Biochemist: The target is a nucleotidyl transferase of the AbiEii/AbiGii toxin family, from Deferribacter.

Target sequence: MSNGWCNKSAIVNTFCLEELLATKLRALYQRKKGRDLFDLYYVLKNREVDVEKVIFCFKKYMEHDGNNITKKDFMKNLDEKLNDADFIGDIYALLVPNIQYNNLEAYLYMLMLI

Starting minibinder: SQAAITAAIEAISKRKSADPLAEFLLKEMSKSEEPVEAIMRALMELQNTQLLRKLVMESPSAKRFVKRYLEGKERRQQ

Predicted starting complex, target first:
Amino acid sequence: MSNGWCNKSAIVNTFCLEELLATKLRALYQRKKGRDLFDLYYVLKNREVDVEKVIFCFKKYMEHDGNNITKKDFMKNLDEKLNDADFIGDIYALLVPNIQYNNLEAYLYMLMLI
Amino acid sequence: SQAAITAAIEAISKRKSADPLAEFLLKEMSKSEEPVEAIMRALMELQNTQLLRKLVMESPSAKRFVKRYLEGKERRQQ
Repeated sequence: MSNGWCNKSAIVNTFCLEELLATKLRALYQRKKGRDLFDLYYVLKNREVDVEKVIFCFKKYMEHDGNNITKKDFMKNLDEKLNDADFIGDIYALLVPNIQYNNLEAYLYMLMLI
Repeated sequence: SQAAITAAIEAISKRKSADPLAEFLLKEMSKSEEPVEAIMRALMELQNTQLLRKLVMESPSAKRFVKRYLEGKERRQQ
């Protein structure tokens, strides 16, 4: 219901950023790629986003896949990934020297968001 | 001192599971605002995401601290 305008006037170039971010939240939960956390944090910090819509879309996508994911489930999953060397290495492989990124800050941002 | 508090939390976290320590810290933080900054800074320095998650989910004062911390980081980056 919250995205009725996007559905009714679906022009190719009107794809909602919130729906794209919701697919990134699903990817972050479902796979072990640190770049997903980096991408989410970067976009959420630099763009105006309707976070309630992102979470709504994310929950709809996960329910469609047969998963009922709580905030606790999501954050525990992410907590475990931050202790995984492959996940962390994936993030640092993408950073250039002038990009400021901190895994703890991104984690806390997600914790406060969801 | 902050270093002493951080060292104490680190030592206890090595001997206890996260749940009893989180319970203790939540009780101390509910009594007053005074220990909140020291506890949260210690956990952030230790990068103890498990305890940070538990405190933020249960404590309004922990949430307020993190919100202020993130807002402060945004200003310095701008």

Structural biologist: Every structure here is a prediction, and every effect on binding is judged from those models rather than measured.

Biochemist: What does phenylalanine in place of the binder's Leu70 do?

Structural biologist: It ranks better and becomes the baseline. In helix 5, leucine lies against the target's Leu108 and Tyr109; the ring keeps both and also reaches Glu105. A broader nonpolar face probably covers this patch more fully.

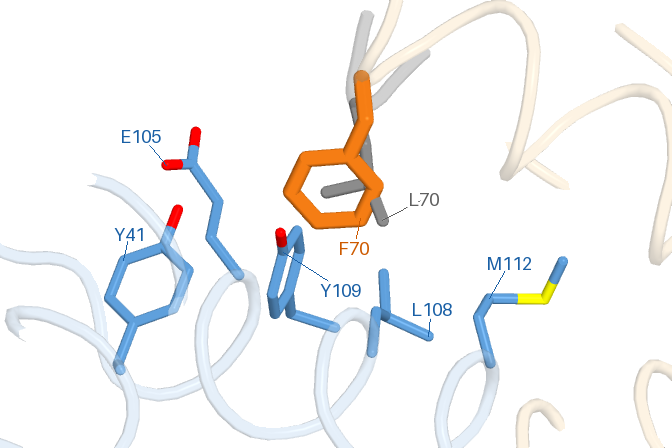
Phenylalanine in place of Leu70 near the target's Glu105, Leu108 and Tyr109, with the old side chain gray, the new one orange and target residues blue. The close-ups each come from a single predicted structure, whose polar contacts are dashed; a bond that most other predictions lack is treated as absent in the text.

Biochemist: And arginine in place of Met57, in helix 4?

Structural biologist: That ranks worse. Methionine rests on the target's Lys71, Lys72 and Leu111, whereas arginine loses the leucine and only grazes the lysines, whose positive charge may repel it.

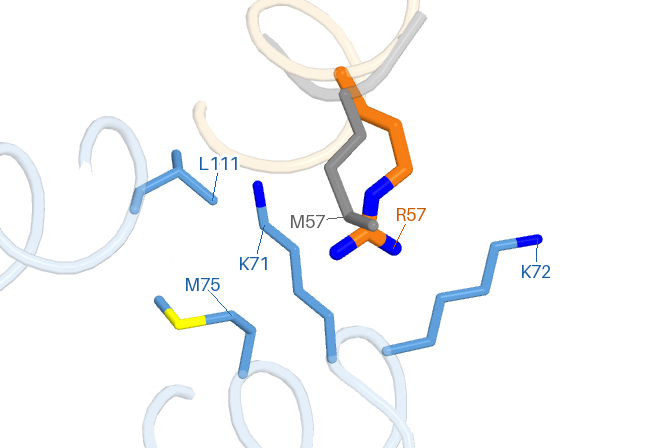
Arginine in place of Met57, with the target's Lys71, Lys72 and Leu111.

Biochemist: Next come valine in place of Thr49, histidine in place of Phe70 and arginine in place of Lys73.

Structural biologist: Together they rank far worse. In the binder's loop, valine loses threonine's hydrogen bonds to the target's Asp79 and Tyr107. Histidine puts a more polar ring on the target's Leu108 and Tyr109, while arginine preserves the salt bridge to Glu105. Either of the first two could be costly, but this step can't separate them.

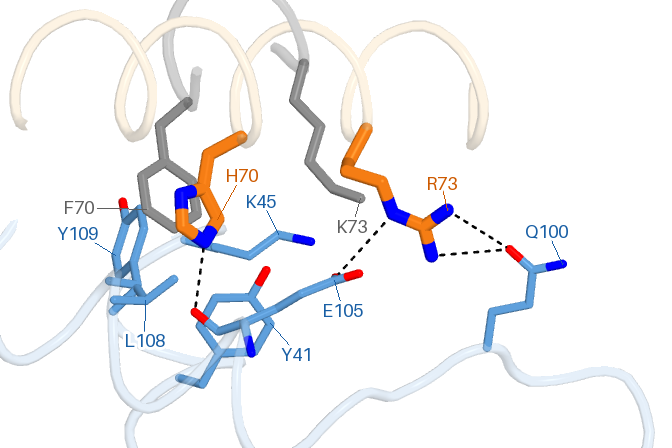
Histidine in place of Phe70 and arginine in place of Lys73, near the target's Glu105, Leu108 and Tyr109.

Biochemist: What about glutamate in place of Arg53, methionine in place of Lys63 and arginine in place of Lys73?

Structural biologist: The set ranks worse. The binder's Arg53, in helix 4, forms a salt bridge with the target's Asp79, which glutamate's like charge rules out. That is the likeliest cause, since the other two keep their target partners, Met112 and Glu105.

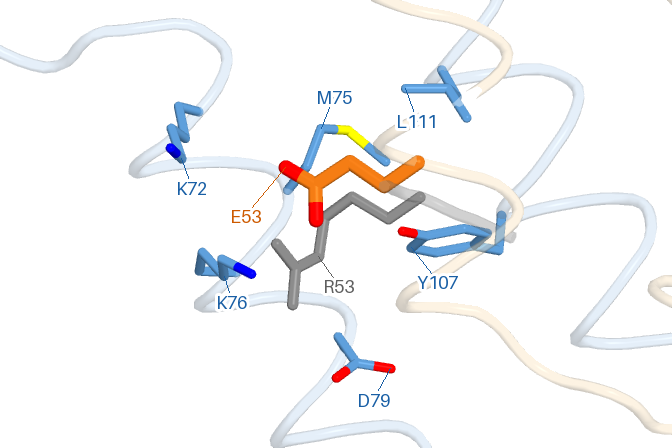
Glutamate in place of Arg53, with the target's Met75, Asp79 and Leu111.

Biochemist: Tryptophan in place of Val66?

Structural biologist: Far worse in the ranking. This helix 5 position trades the target's Met112 for Leu108, and the binder's Thr49 loses its backbone hydrogen bond to the target's Tyr107. The bulky ring may disturb how the binder sits.

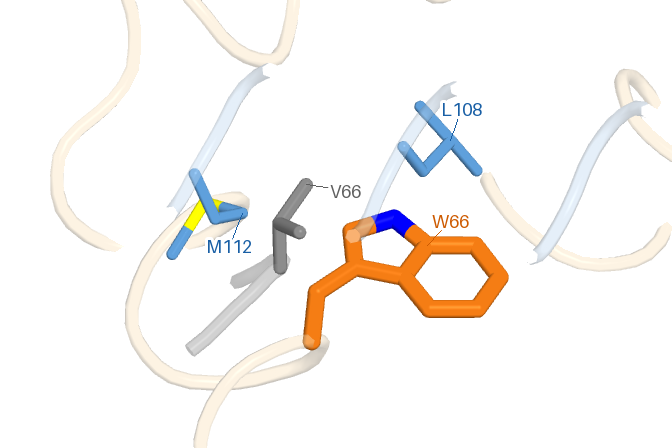
Tryptophan in place of Val66, beside the target's Leu108 and Met112.

Biochemist: How do leucine in place of Arg53, alanine in place of Met57 and proline in place of Phe70 fare?

Structural biologist: They rank far worse, with no reliable placement of the binder. The salt bridge to the target's Asp79 becomes impossible, two large nonpolar side chains shrink, and proline tends to break helices. Any of these could contribute.

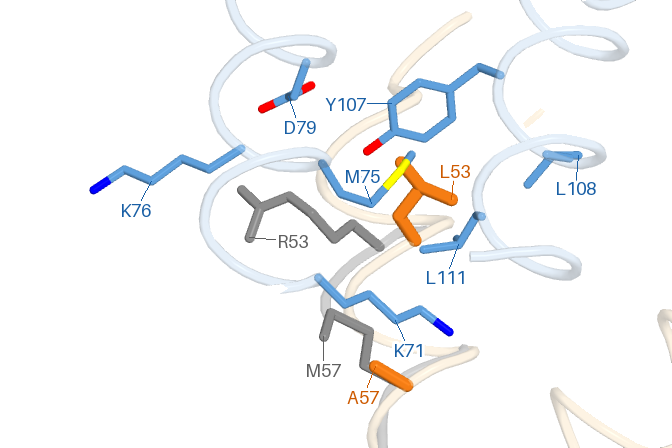
Leucine in place of Arg53 and alanine in place of Met57, overlaid on the earlier pose near the target's Lys71, Asp79 and Leu111.

Biochemist: Take tyrosine in place of Gln50, isoleucine in place of Arg53 and histidine in place of Lys73.

Structural biologist: This also ranks far worse, and the binding position is uncertain. Gln50 hardly meets the target, but the other two mutations remove the charges paired with the target's Asp79 and Glu105, which may explain it.

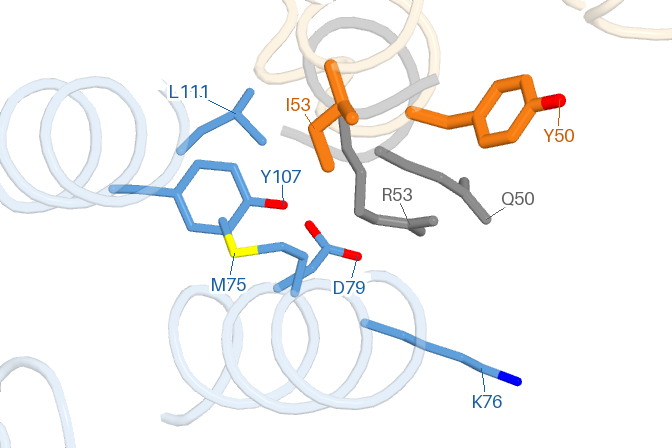
Isoleucine in place of Arg53 and tyrosine in place of Gln50, near the target's Lys76 and Asp79.

Biochemist: And isoleucine in place of Leu52, arginine in place of Lys63 and alanine in place of Val66?

Structural biologist: The result ranks worse. The binder shifts: position 52 moves from the target's Leu108 to Leu104, arginine from Met112 to Leu111, and alanine leaves Met112 and merely brushes Leu108. The binder's Thr49 also loses the target's Tyr107. Thinner nonpolar packing may be responsible.

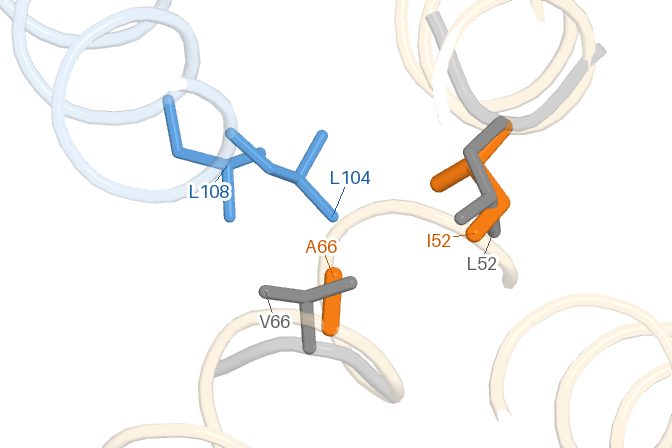
Isoleucine in place of Leu52 and alanine in place of Val66, with the old binder overlaid on the new pose by the target's Leu104 and Leu108.

Biochemist: Glutamine in place of Lys14?

Structural biologist: It ranks about the same, so the baseline keeps lysine. Neither side chain makes lasting contact with the target from this spot in helix 1.

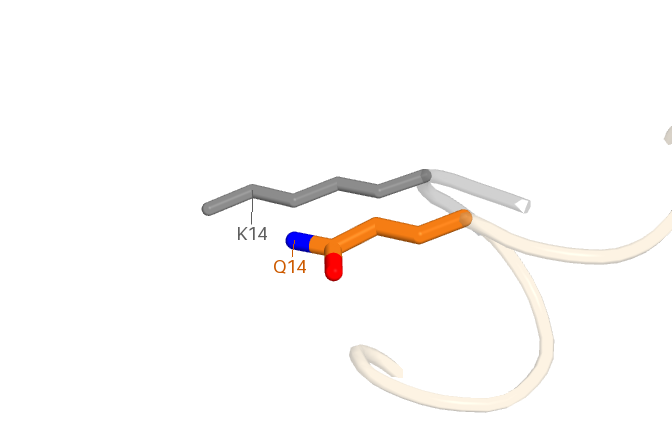
Glutamine in place of Lys14, with no target residue close enough to draw.

Biochemist: What of glutamine in place of Glu28, threonine in place of Ile39 and phenylalanine in place of Leu52?

Structural biologist: They rank better, and all three join the baseline. Only position 52, in helix 4, touches the target, moving from Leu108 to Leu104 as the binder shifts. The binder's Met40 now covers the target's Leu108, and its Met44 gains a backbone hydrogen bond to the target's Asn102, though Thr49 loses its own. The ring may favor this seating, but no mutation is isolated, and the earlier set with isoleucine also reaches Leu104 yet ranks worse.

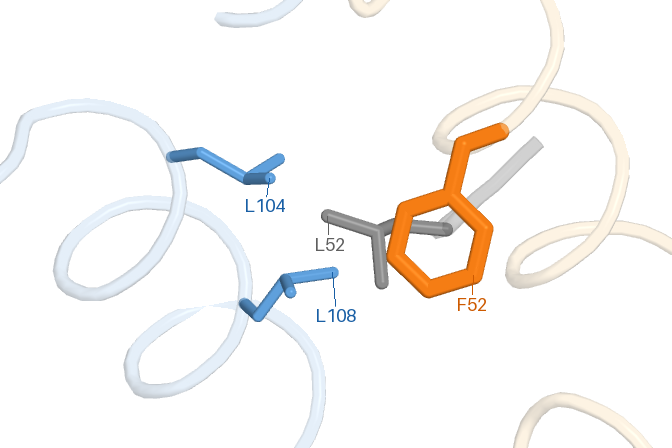
Phenylalanine in place of Leu52, with the old binder overlaid on the new pose by the target's Leu104 and Leu108.

Biochemist: Then phenylalanine in place of Leu43, leucine in place of Phe52 and glutamate in place of Arg53?

Structural biologist: Far worse in rank, without a trustworthy pose. In the new baseline, Arg53 pairs with the target's Asp79, hydrogen-bonds to its backbone and to Asn83, and lies against Leu82, Leu104 and Tyr107. Reversing that charge is a plausible cause, though both other mutations also alter side chains near the target's Leu104.

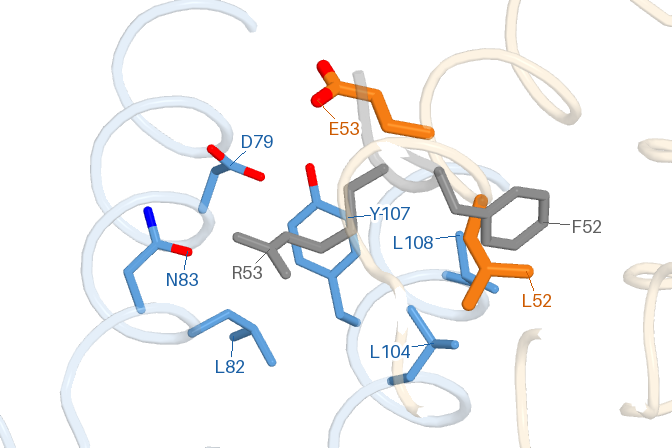
Glutamate in place of Arg53 and leucine in place of Phe52, overlaid on the earlier pose near the target's Asp79, Asn83 and Leu104.

Biochemist: Consider glutamate in place of both Gln50 and Arg53, with isoleucine in place of Val66.

Structural biologist: The combination ranks far worse and finds no dependable pose. It would bring two negative charges near the target's Asp79 and Asn83, probably a poor match. Isoleucine's share is unknown.

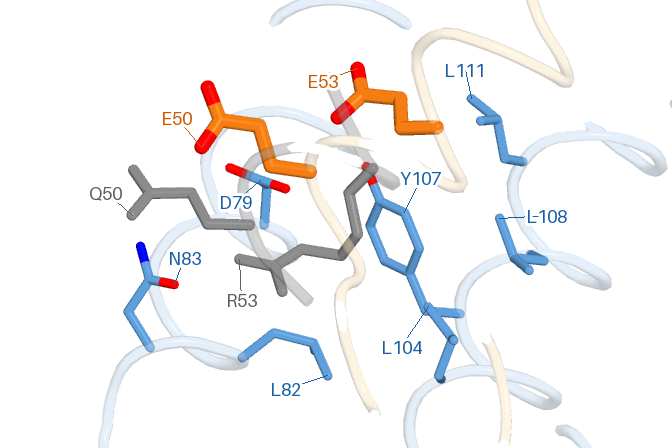
Glutamate in place of Arg53 and Gln50, overlaid on the earlier pose near the target's Asp79 and Asn83.

Biochemist: Phenylalanine in place of Lys67, in helix 5?

Structural biologist: That ranks far worse. Both residues touch the target's Met112, so the local contact doesn't explain it. Elsewhere, hydrogen bonds to the target's Asn102 and the Asp79 backbone disappear, suggesting a subtle change in seating.

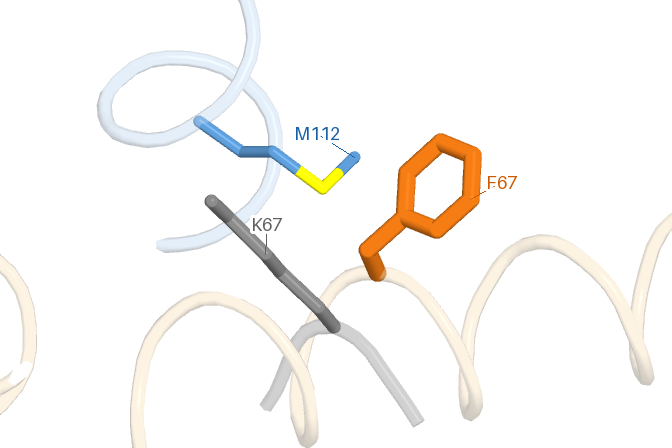
Phenylalanine in place of Lys67, beside the target's Met112.

Biochemist: What happens with glutamine in place of Arg53?

Structural biologist: It ranks far worse. Glutamine touches only the target's Leu111, giving up the whole network around Asp79 and Asn83. As a lone mutation, it shows that this position matters, probably through arginine's charge and reach.

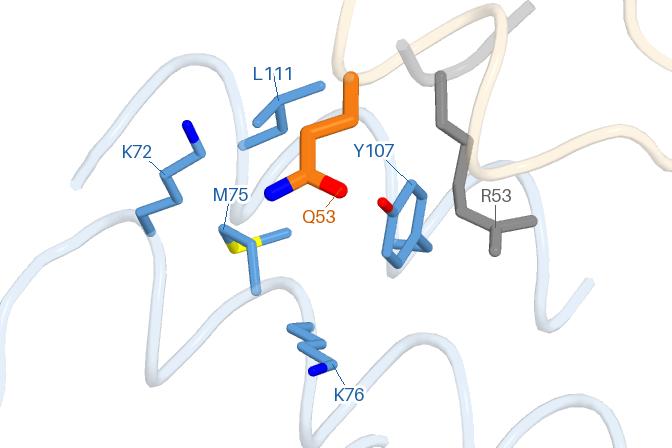
Glutamine in place of Arg53, with the old binder overlaid on the new pose near the target's Tyr107 and Leu111.

Biochemist: And tyrosine in place of Phe70?

Structural biologist: The design ranks far worse. Tyrosine keeps the ring's packing and adds hydrogen bonds to the backbone of the target's Glu105 and Tyr109, while the binder's Met40 loses the target's Leu108. Burying a hydroxyl may be costly, but the contacts hardly account for such a drop.

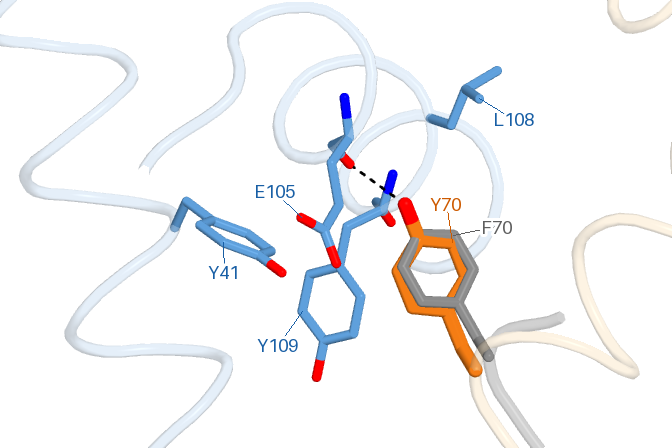
Tyrosine in place of Phe70, among the target's Tyr41, Glu105, Leu108 and Tyr109.

Biochemist: How about isoleucine in place of Met44, in helix 3?

Structural biologist: It too ranks far worse. The backbone hydrogen bond to the target's Asn102 survives, but packing moves from Glu105 to Leu104, and the binder's Arg53 and Val66 each lose a contact. A branched side chain may fit less well than flexible methionine.

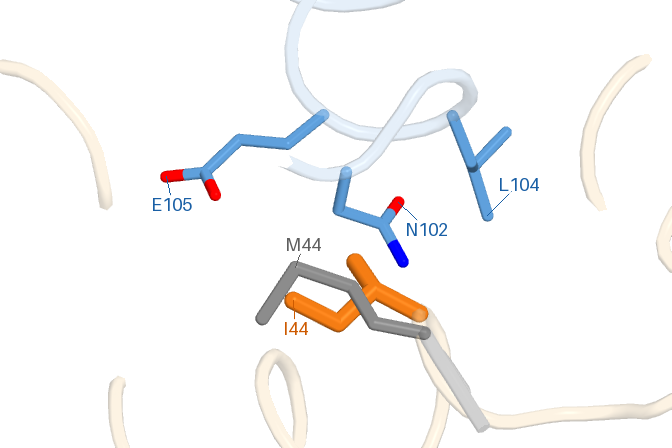
Isoleucine in place of Met44, with the target's Asn102, Leu104 and Glu105.

Biochemist: And aspartate in place of Met44, isoleucine in place of Thr49 and tryptophan in place of Phe70?

Structural biologist: These rank far worse, with no credible pose. Aspartate would sit near the target's negative Glu105, and the other two add bulk by its Leu104 and Leu108, so the cause is unresolved.

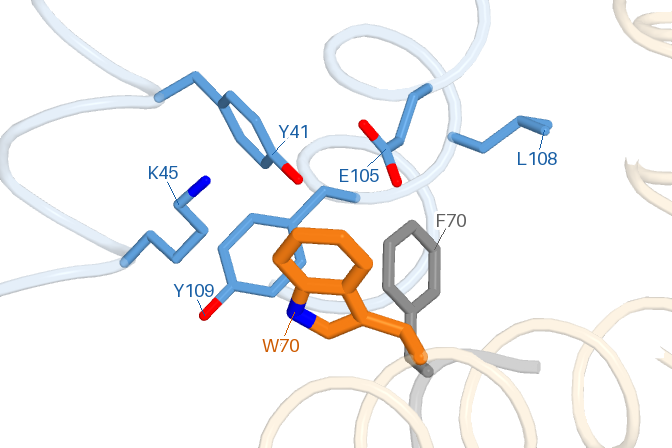
Tryptophan in place of Phe70, overlaid on the earlier pose near the target's Glu105, Leu108 and Tyr109.

Biochemist: Which design comes out best?

Structural biologist: The one carrying Gln28, Thr39, Phe52 and Phe70. It ranks far better than the start, with a confidently predicted interface.

Final sequence: SQAAITAAIEAISKRKSADPLAEFLLKQMSKSEEPVEATMRALMELQNTQLFRKLVMESPSAKRFVKRYFEGKERRQQ

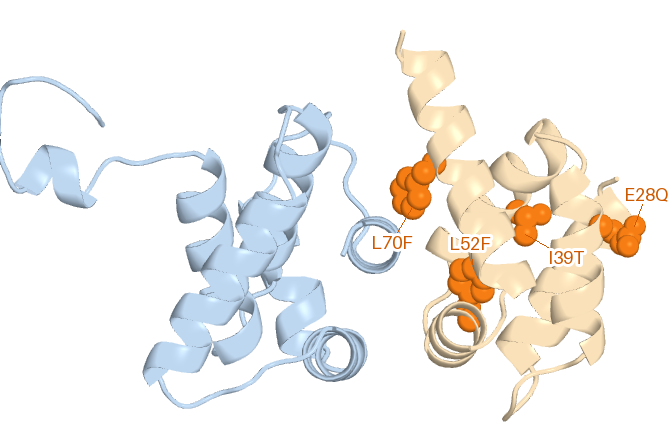
The final complex, with the target pale blue, the binder pale orange and side chains that differ from the start as orange spheres.

Biochemist: So what does this target want from a binder?

Structural biologist: The predictions favor nonpolar cover for the target's Leu104, Leu108, Tyr109, Leu111 and Met112, supplied by the binder's Met40, Phe52, Val56, Val66 and Phe70. Around that, they favor the binder's Arg53 against the target's Asp79 and Asn83, and flexible Met44 against its Asn102. The binder's Tyr69 and Lys73 offer polar partners to the target's Glu105.

They disfavor losing arginine at binder position 53, large rings at 66 or 67, a hydroxyl on the ring at 70, isoleucine at 44 and, in the earlier pose, a positive charge at 57. An extra hydrogen bond alone doesn't guarantee better predicted binding.